The target is an ATPase from Brocadia: MRGKKAIGFEVKAATVWKKEYSGVLNQRFREKLLQKCFGIYLGDTRLKDHEVHVLPLKEFMRDIALGKILNIA

Starting antibody Fv, numbered sequentially along each chain: VH: EVQLVESGGGLVKPGGSLRLSCAASGFSLLYYLMHWVRQAPGKGLEWVSSIFPPINVTYYADSVKGRFTISRDNSGNSLFLQMNSLRVEDTAVYYCARQYAGLFPPPPGTPPFNWGQGTLVTVSS VL: QSVLTQTPSASGTPGQRVTISCSGSRSTIGDGYVYWFQQFPGAAPQLLIYRDNERASGVPARFSGSKSDTSASLAISGLRSEDEAHYYCAAFDVDTFLHVFGGGTKVTVL

Computed backbone of the complex, before any changes:
Amino acid sequence: MRGKKAIGFEVKAATVWKKEYSGVLNQRFREKLLQKCFGIYLGDTRLKDHEVHVLPLKEFMRDIALGKILNIA
Amino acid sequence: EVQLVESGGGLVKPGGSLRLSCAASGFSLLYYLMHWVRQAPGKGLEWVSSIFPPINVTYYADSVKGRFTISRDNSGNSLFLQMNSLRVEDTAVYYCARQYAGLFPPPPGTPPFNWGQGTLVTVSS
Amino acid sequence: QSVLTQTPSASGTPGQRVTISCSGSRSTIGDGYVYWFQQFPGAAPQLLIYRDNERASGVPARFSGSKSDTSASLAISGLRSEDEAHYYCAAFDVDTFLHVFGGGTKVTVL
């Protein structure tokens, strides 16, 4: 499916999500290259940094295994 | 059409090694939760290992941990199981399985869980 | 720890309803999703039910899934000779991230 928007991922081995971690994903979203953006980190709280849905690693993996990842608003 | 084709099974002596392959077509395995599941002759299904998309986090059944390694090659769209220190109780048909991970909307009519046809591993003296 | 327990066998005559049970835990059946697979002799398993009660495409409506608390059930209504097979439940353990299958139930059509 050429021309379909992709899903972007950024992964950090950090317990605190910093704004610079979202930079590439937010830029690509503004360029209409990505339909959804996820940041995955070692913290405990779901966050949103502009267009990036930031998830704790274990919550991300549960959502993957349960097929729920696209339901995240 | 989703297809999963396992290969690499055969006869091996205890203590030996085998490498199983699963060639995937009709989808990119990078975006799916992939499994190895085995079935000993006359027995039930036993989960062996999984690899989570897209970051390749892996999990293993206790019976194989430290001896088996799951991996995937995104460029060749293939899943692998490296089996070391094989034991007679590892004798089974090994299935590759794909599980919908929710990273993309599911294609209509495609089952959210798909099986290969299996490859037989026999560990015997 | 992560164990799904199934009765080893069940039987019925054509037209009857057969129910297969699968007992697990909060972290498997309670909080996770239950899958049901059908396996004919010499063949790979096939998906029947996912997300507890959703039929895979092409699966007849006489197959239905349900769960209550930490137990799940597969019902086959209007039993037919072609339903003679092994049936497996499966779940993901949301606490350990391990997957588990039940021991299987052989359904015999008398």

All structures and binding outcomes here are computational predictions, and none has been measured.

Problem: Heavy-chain Tyr32→Asp changes a residue without steady target contact, and heavy-chain Val57→Leu changes one resting on target Met61. How does this candidate compare with the start?

Solution: It ranks about the same, so the start remains the running best. Heavy-chain Leu57 still meets target Met61 and heavy-chain Asp32 stays free, so little changes at the interface.

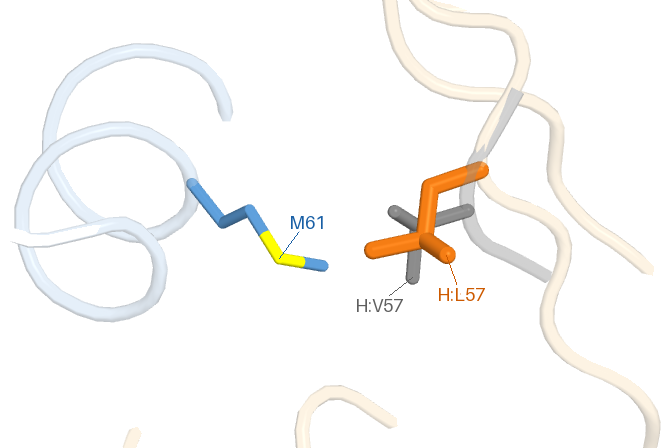
Heavy-chain Val57→Leu beside target Met61, with the old side chain gray, the new one orange and target residues blue. These views use one predicted model apiece and draw its polar contacts as dashes; a bond that most other predictions lack is treated as absent in the text.

Problem: Heavy-chain Val57→Phe and Gly102→Ala join light-chain Phe97→Glu. The valine touches target Met61, the glycine forms a backbone hydrogen bond with target Leu70, and the phenylalanine lies against target Lys58, Met61 and Arg62. What happens?

Solution: Predicted binding is far weaker, and no reliable pose emerges. Placing a charge against target Met61 may contribute, as may crowding from the larger heavy-chain residues.

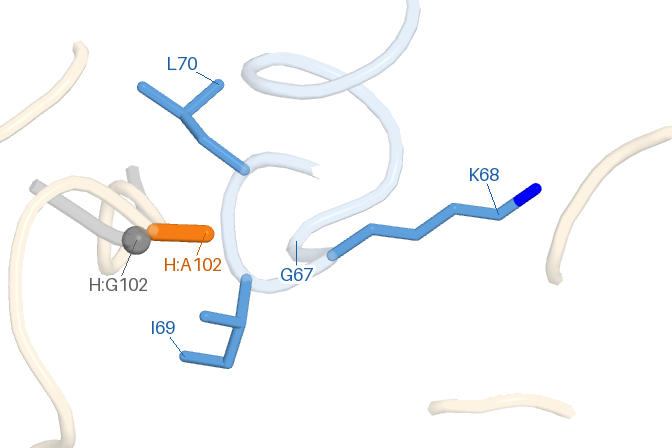
Heavy-chain Gly102→Ala near target Gly67, Lys68, Ile69 and Leu70.

Problem: Heavy-chain Ile55 grazes target Val11 and Leu57, while light-chain Phe97 covers the target helix around Met61. What follows from heavy-chain Ile55→Asn with light-chain Phe97→Gly?

Solution: The candidate is far less likely to bind, by the model, and cannot be placed confidently. Both mutations remove nonpolar surface, a plausible cause.

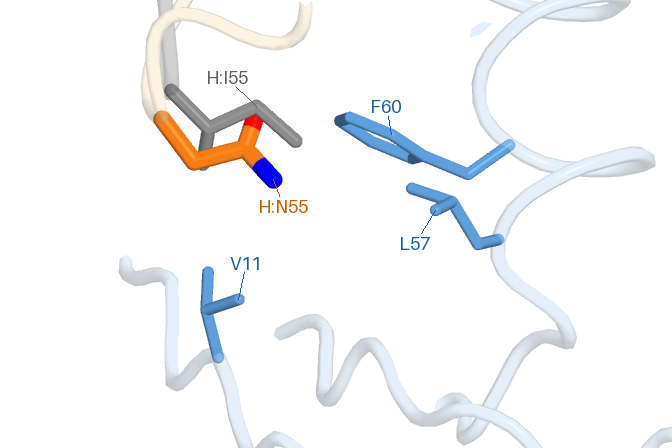
Heavy-chain Ile55→Asn near target Val11, Leu57 and Phe60.

Problem: Heavy-chain Tyr32→Asp, at a noncontacting position, accompanies light-chain Tyr33→Ser, which removes a ring from target Leu66 and Lys68. How does the pair fare?

Solution: It ranks better and becomes the running best. Light-chain Ser33 keeps target Leu66, which light-chain Val94 now also touches, although the hydrogen bond to target Leu70 disappears. The smaller serine may let neighbouring loops settle differently.

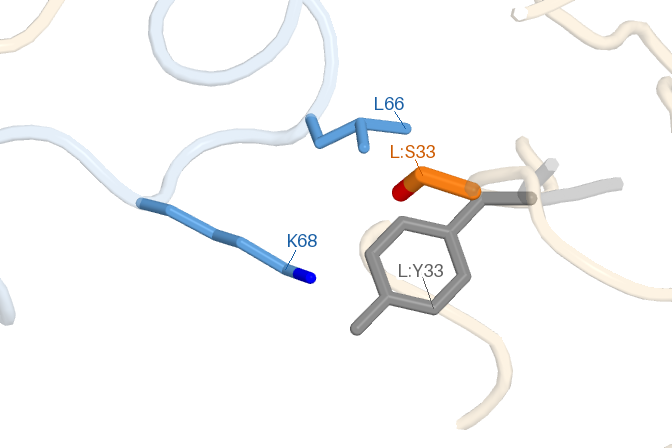
Light-chain Tyr33→Ser beside target Leu66 and Lys68.

Problem: Heavy-chain Tyr31→Lys, Leu33→Trp and Pro54→Thr come with light-chain Phe97→Ala. On the target, the tyrosine touches Phe9; the leucine, Ile64 and Ala65; the proline, Phe9, Ile40 and Phe60; and the phenylalanine, Lys58, Met61 and Arg62. What is expected?

Solution: The set is expected to hurt greatly, leaving no dependable pose. Disturbing several hydrophobic contacts together probably spoils the fit.

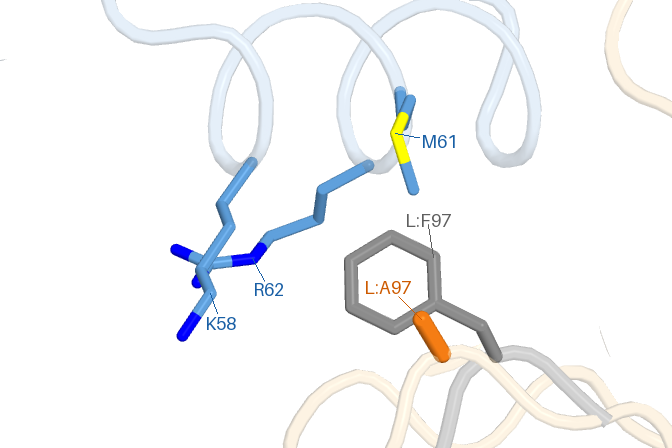
Light-chain Phe97→Ala beside target Lys58, Met61 and Arg62.

Problem: A candidate carries heavy-chain Asp32→Tyr, Pro54→Ala, Ile55→Leu and Tyr100→Lys. The aspartate is free, the proline meets target Phe9, Ile40 and Phe60, the isoleucine meets target Val11 and Leu57, and the outgoing tyrosine brushes target Ile64 and Leu70. Where does it rank?

Solution: It ranks far worse. In a shifted pose, the alanine retains only target Phe9, the leucine contacts target Phe9, Val11 and Phe60, and the lysine skims target Ile64 and Gly67. These contacts single out no cause.

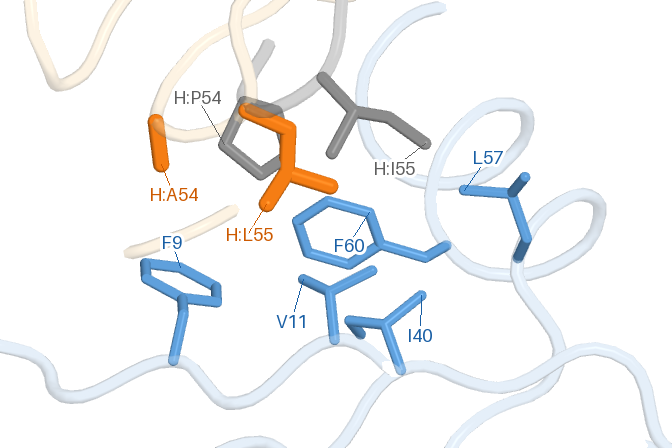
Heavy-chain Ile55→Leu and Pro54→Ala among target Phe9, Val11, Ile40, Leu57 and Phe60.

Problem: Heavy-chain Pro54→Ala now accompanies heavy-chain Val57→Leu, Tyr100→Glu and Pro107→Ser. In order, the old residues sit on target Phe9, Ile40 and Phe60, touch target Met61, graze target Ile64 and Leu70, and make no steady contact. What results?

Solution: The modelled interaction gets stronger, and all four mutations enter the running best. The pose shifts: the alanine keeps target Phe9, the leucine spans target Leu57 and Met61, and the glutamate and serine are free. Heavy-chain Tyr31 gains packing and a hydrogen bond to the backbone of target Ile7. These gains may outweigh packing lost elsewhere on the helix.

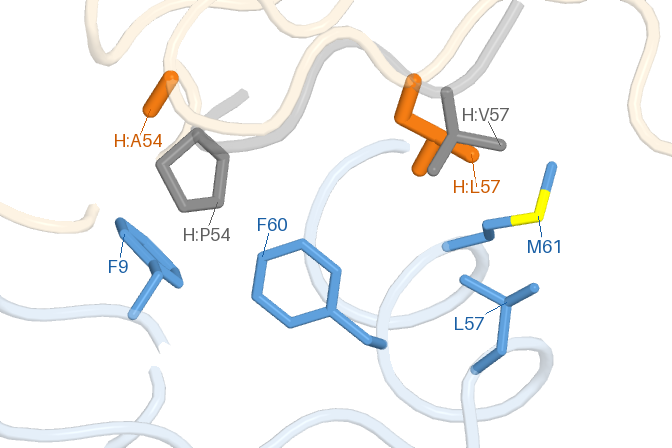
Heavy-chain Val57→Leu and Pro54→Ala near target Phe9, Leu57, Phe60 and Met61, with the old binder laid onto the new pose.

Problem: Heavy-chain Phe52 contacts target Phe9, Phe60 and Ile64. Heavy-chain Leu103 touches target Ile7 and Phe38, and its backbone hydrogen-bonds to target Lys36. What comes of heavy-chain Phe52→His and Leu103→Lys, plus light-chain Phe97→Ile over target Met61?

Solution: Predicted binding is much weaker, with no trustworthy pose. Histidine and lysine probably suit these nonpolar patches poorly, and isoleucine may not replace a broad ring.

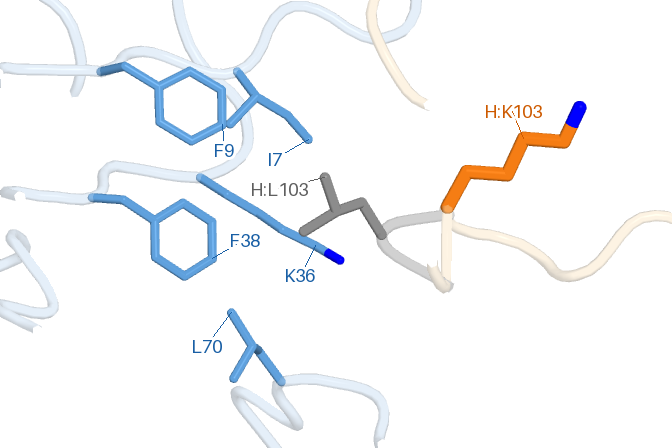
Heavy-chain Leu103→Lys near target Ile7, Lys36 and Phe38, with the candidate laid onto the earlier pose.

Problem: Heavy-chain Ala101→Met and Leu103→Ser join light-chain Ser33→Phe. The alanine touches target Ile64, the leucine holds target Ile7, Lys36 and Phe38, and the light-chain serine now only brushes target Leu66. What is the effect?

Solution: The candidate ranks far worse. Methionine reaches target Ile64 and Gly67 and phenylalanine reaches target Lys68, but heavy-chain Ser103 merely grazes target Leu70. The additions apparently cannot offset the lost leucine contacts.

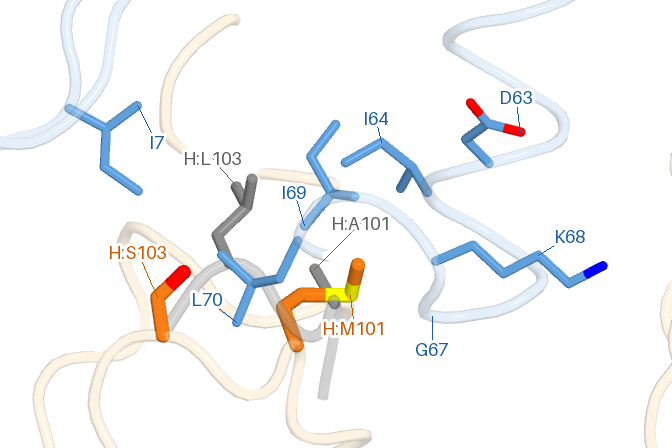
Heavy-chain Ala101→Met and Leu103→Ser near target Ile7, Ile64, Gly67 and Leu70.

Problem: Heavy-chain Phe52→Leu, Leu57→Asn and Phe104→Pro accompany light-chain Ser33→Asp. On the target, the old residues respectively meet Phe9, Phe60 and Ile64; Leu57 and Met61; Lys5 and Ile7; and, faintly, Leu66. How does the model respond?

Solution: The modelled interaction gets far weaker. The new leucine meets target Phe60 and Met61, asparagine keeps only target Leu57, proline moves to target Leu70, and aspartate touches target Leu66. Reduced coverage of target Ile7 and Phe9 may be responsible, along with the lost bond to target Lys36.

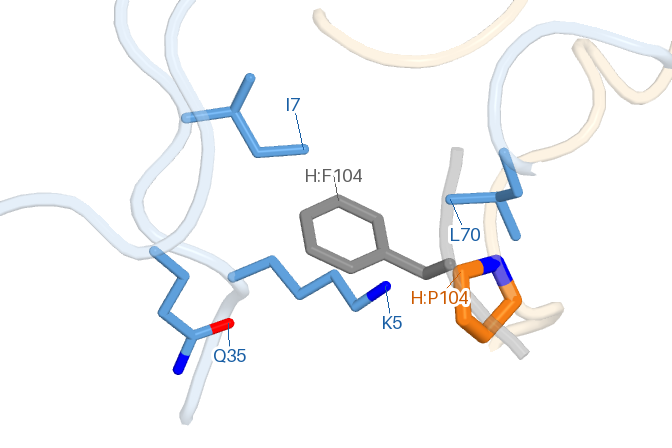
Heavy-chain Phe104→Pro near target Lys5, Ile7, Gln35 and Leu70.

Problem: Heavy-chain Ile55 contacts target Phe9, Val11 and Phe60, and heavy-chain Leu57 contacts target Leu57 and Met61. Light-chain Ser33 and His99 skim target Leu66 and Ala65, respectively. What do heavy-chain Ile55→Leu and Leu57→Val do alongside light-chain Ser33→Tyr and His99→Phe?

Solution: They are expected to hurt. The new leucine trades target Phe9 for Ile40, valine loses target Leu57, tyrosine covers target Leu66 and Lys68, and phenylalanine is free. Heavy-chain Phe52 also leaves target Phe9 and Phe60, suggesting a poorer fit to that aromatic patch.

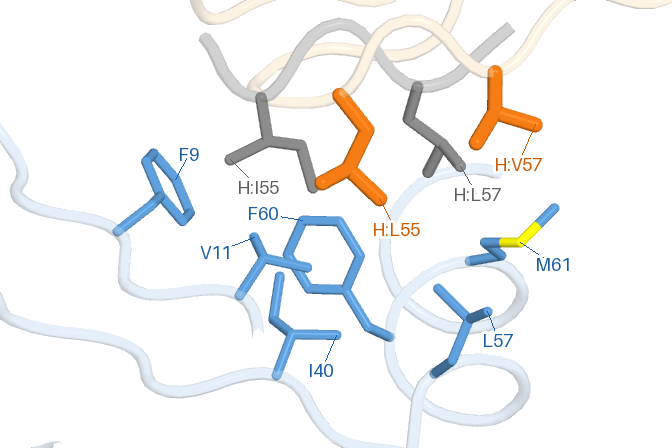
Heavy-chain Ile55→Leu and Leu57→Val among target Phe9, Val11, Ile40, Leu57, Phe60 and Met61.

Problem: Heavy-chain Leu33→Gly, Phe52→Tyr and Phe104→Arg replace residues lying respectively on target Ile64 and Ala65, on target Phe9, Phe60 and Ile64, and on target Lys5 and Ile7. What is predicted?

Solution: By the model, binding is far less likely. Glycine makes no steady contact, tyrosine sits on target Met61 and Ile64, and arginine hardly reaches target Lys5 and Leu70. Lost hydrophobic packing is the likely explanation.

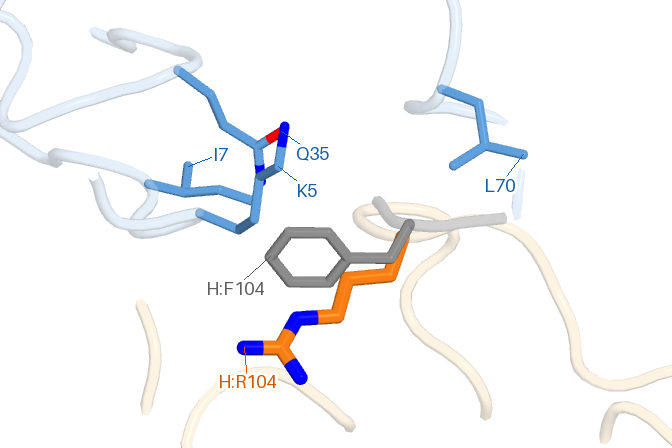
Heavy-chain Phe104→Arg near target Lys5, Ile7, Gln35 and Leu70.

Problem: Heavy-chain Glu100→Tyr and light-chain Gly30→Arg alter residues with no lasting target contact. Does the ranking move?

Solution: It is essentially unchanged, and the running best stands. Tyrosine just brushes target Leu70 and arginine stays free, consistent with peripheral positions.

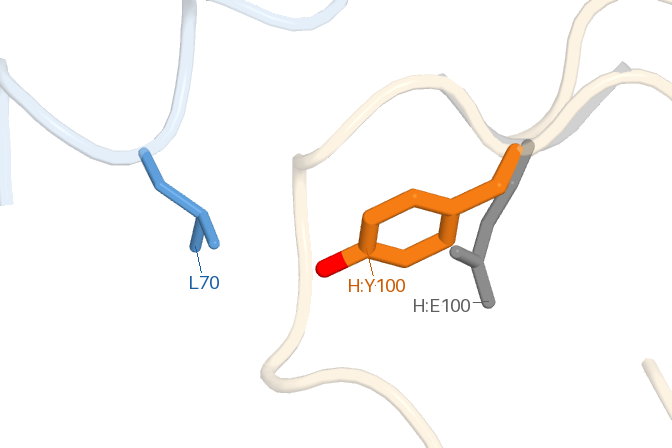
Heavy-chain Glu100→Tyr beside target Leu70.

Problem: Heavy-chain Ser28→Thr, Asn56→Asp and Thr58→Ile also alter residues with no lasting target contact. How does this candidate compare?

Solution: Predicted binding is stronger, making it the running best. None of the new residues steadily touches the target, though heavy-chain Leu33 and light-chain Phe92 gain target Met61. An indirect effect on loop shape is possible, but the contacts do not establish the cause.

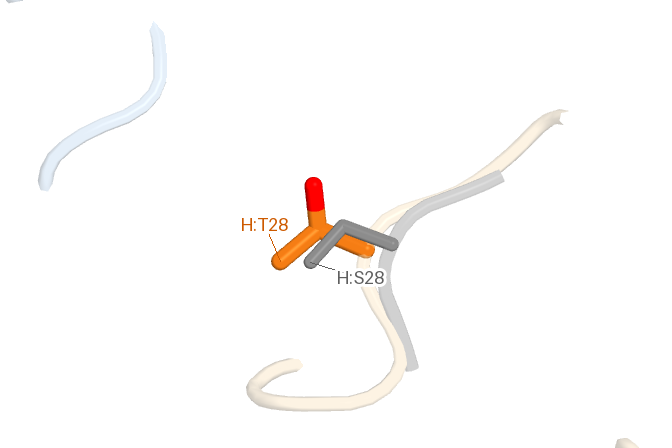
Heavy-chain Ser28→Thr, with no target residue close enough to draw.

Problem: Consider heavy-chain Ile55→Trp, Leu57→Asn and Leu103→Met. On the target, the old residues respectively cover Phe9, Val11 and Phe60; Leu57 and Met61; and Ile7, Phe38 and Ile69, with a hydrogen bond to Lys36. What follows?

Solution: The candidate ranks far worse. Tryptophan meets target Val11, Ile40 and Leu57, asparagine keeps only target Met61, and methionine moves to target Phe9 and Phe60, which heavy-chain Phe52 vacates. The hydrogen bond is gone. Shape seems to matter here as well as hydrophobicity.

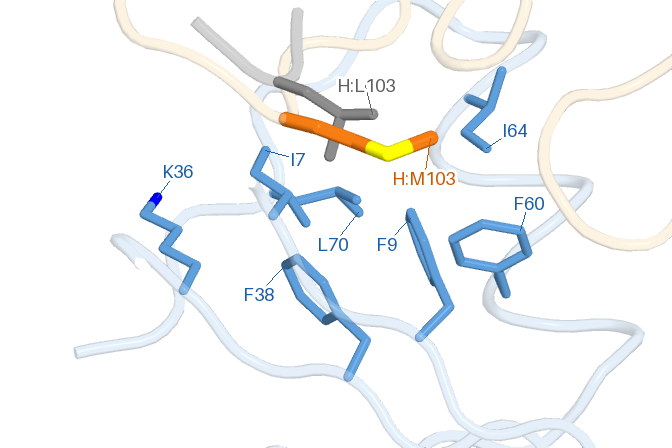
Heavy-chain Leu103→Met among target Ile7, Phe9, Lys36, Phe38 and Phe60.

Problem: Heavy-chain Tyr31→Phe and Leu57→Trp join light-chain Tyr35→Ser and Val94→Ala. The heavy-chain tyrosine covers target Ala6, Ile7 and Phe9 and hydrogen-bonds to that isoleucine's backbone, while the leucine spans target Leu57 and Met61. The light-chain tyrosine grazes target Ala65, and the valine touches target Leu66 and bonds through its backbone to target Arg62. What happens?

Solution: The modelled interaction gets weaker. Phenylalanine keeps target Ile7 and Phe9, tryptophan keeps the leucine's partners, serine is free, and alanine rests on target Arg62. Both hydrogen bonds vanish, which may explain the decline despite a new one from heavy-chain Gln99 to target Ile64.

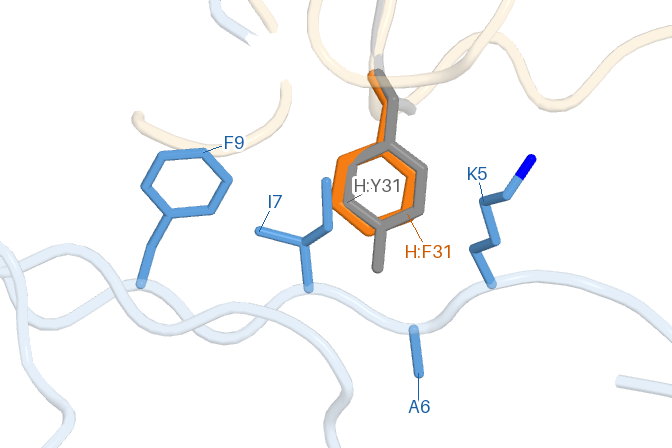
Heavy-chain Tyr31→Phe beside target Lys5, Ala6, Ile7 and Phe9.

The overall best carries heavy-chain Ser28→Thr, Tyr32→Asp, Pro54→Ala, Asn56→Asp, Val57→Leu, Thr58→Ile, Tyr100→Glu and Pro107→Ser, plus light-chain Tyr33→Ser. It ranks far better than the start and has a confidently predicted interface.

Its sequence is: VH: EVQLVESGGGLVKPGGSLRLSCAASGFTLLYDLMHWVRQAPGKGLEWVSSIFPAIDLIYYADSVKGRFTISRDNSGNSLFLQMNSLRVEDTAVYYCARQEAGLFPPSPGTPPFNWGQGTLVTVSS VL: QSVLTQTPSASGTPGQRVTISCSGSRSTIGDGSVYWFQQFPGAAPQLLIYRDNERASGVPARFSGSKSDTSASLAISGLRSEDEAHYYCAAFDVDTFLHVFGGGTKVTVL

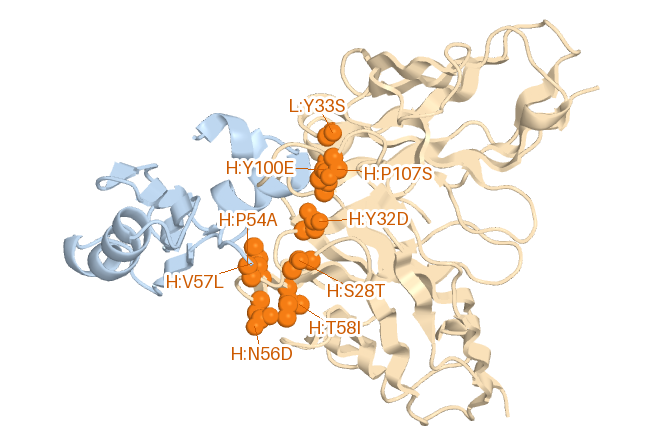
The whole final complex, with the target pale blue, the binder pale orange and side chains that differ from the start as orange spheres.

Against this target, the predictions favor closely fitted nonpolar side chains, although mutations always came in groups, so each positional preference is an inference. Heavy-chain Phe52 and Ile55 supply a ring and a branched side chain for target Phe9 and Phe60. Heavy-chain Leu33 and Leu57, with light-chain Phe92 and Phe97, cover the helix around target Met61. Heavy-chain Tyr31, Leu103 and Phe104 surround target Ile7. The favored design also has a small residue at light-chain position 33 and hydrogen bonds to target Ile7, Lys36, Arg62 and Ala65.

The predictions argue against charged, polar or much smaller replacements for these leucines and phenylalanines. Every candidate that replaces light-chain Phe97 loses a reliable pose, and every one that alters heavy-chain Phe52, Ile55, Leu103 or Phe104 ranks worse, even when the substitute is hydrophobic.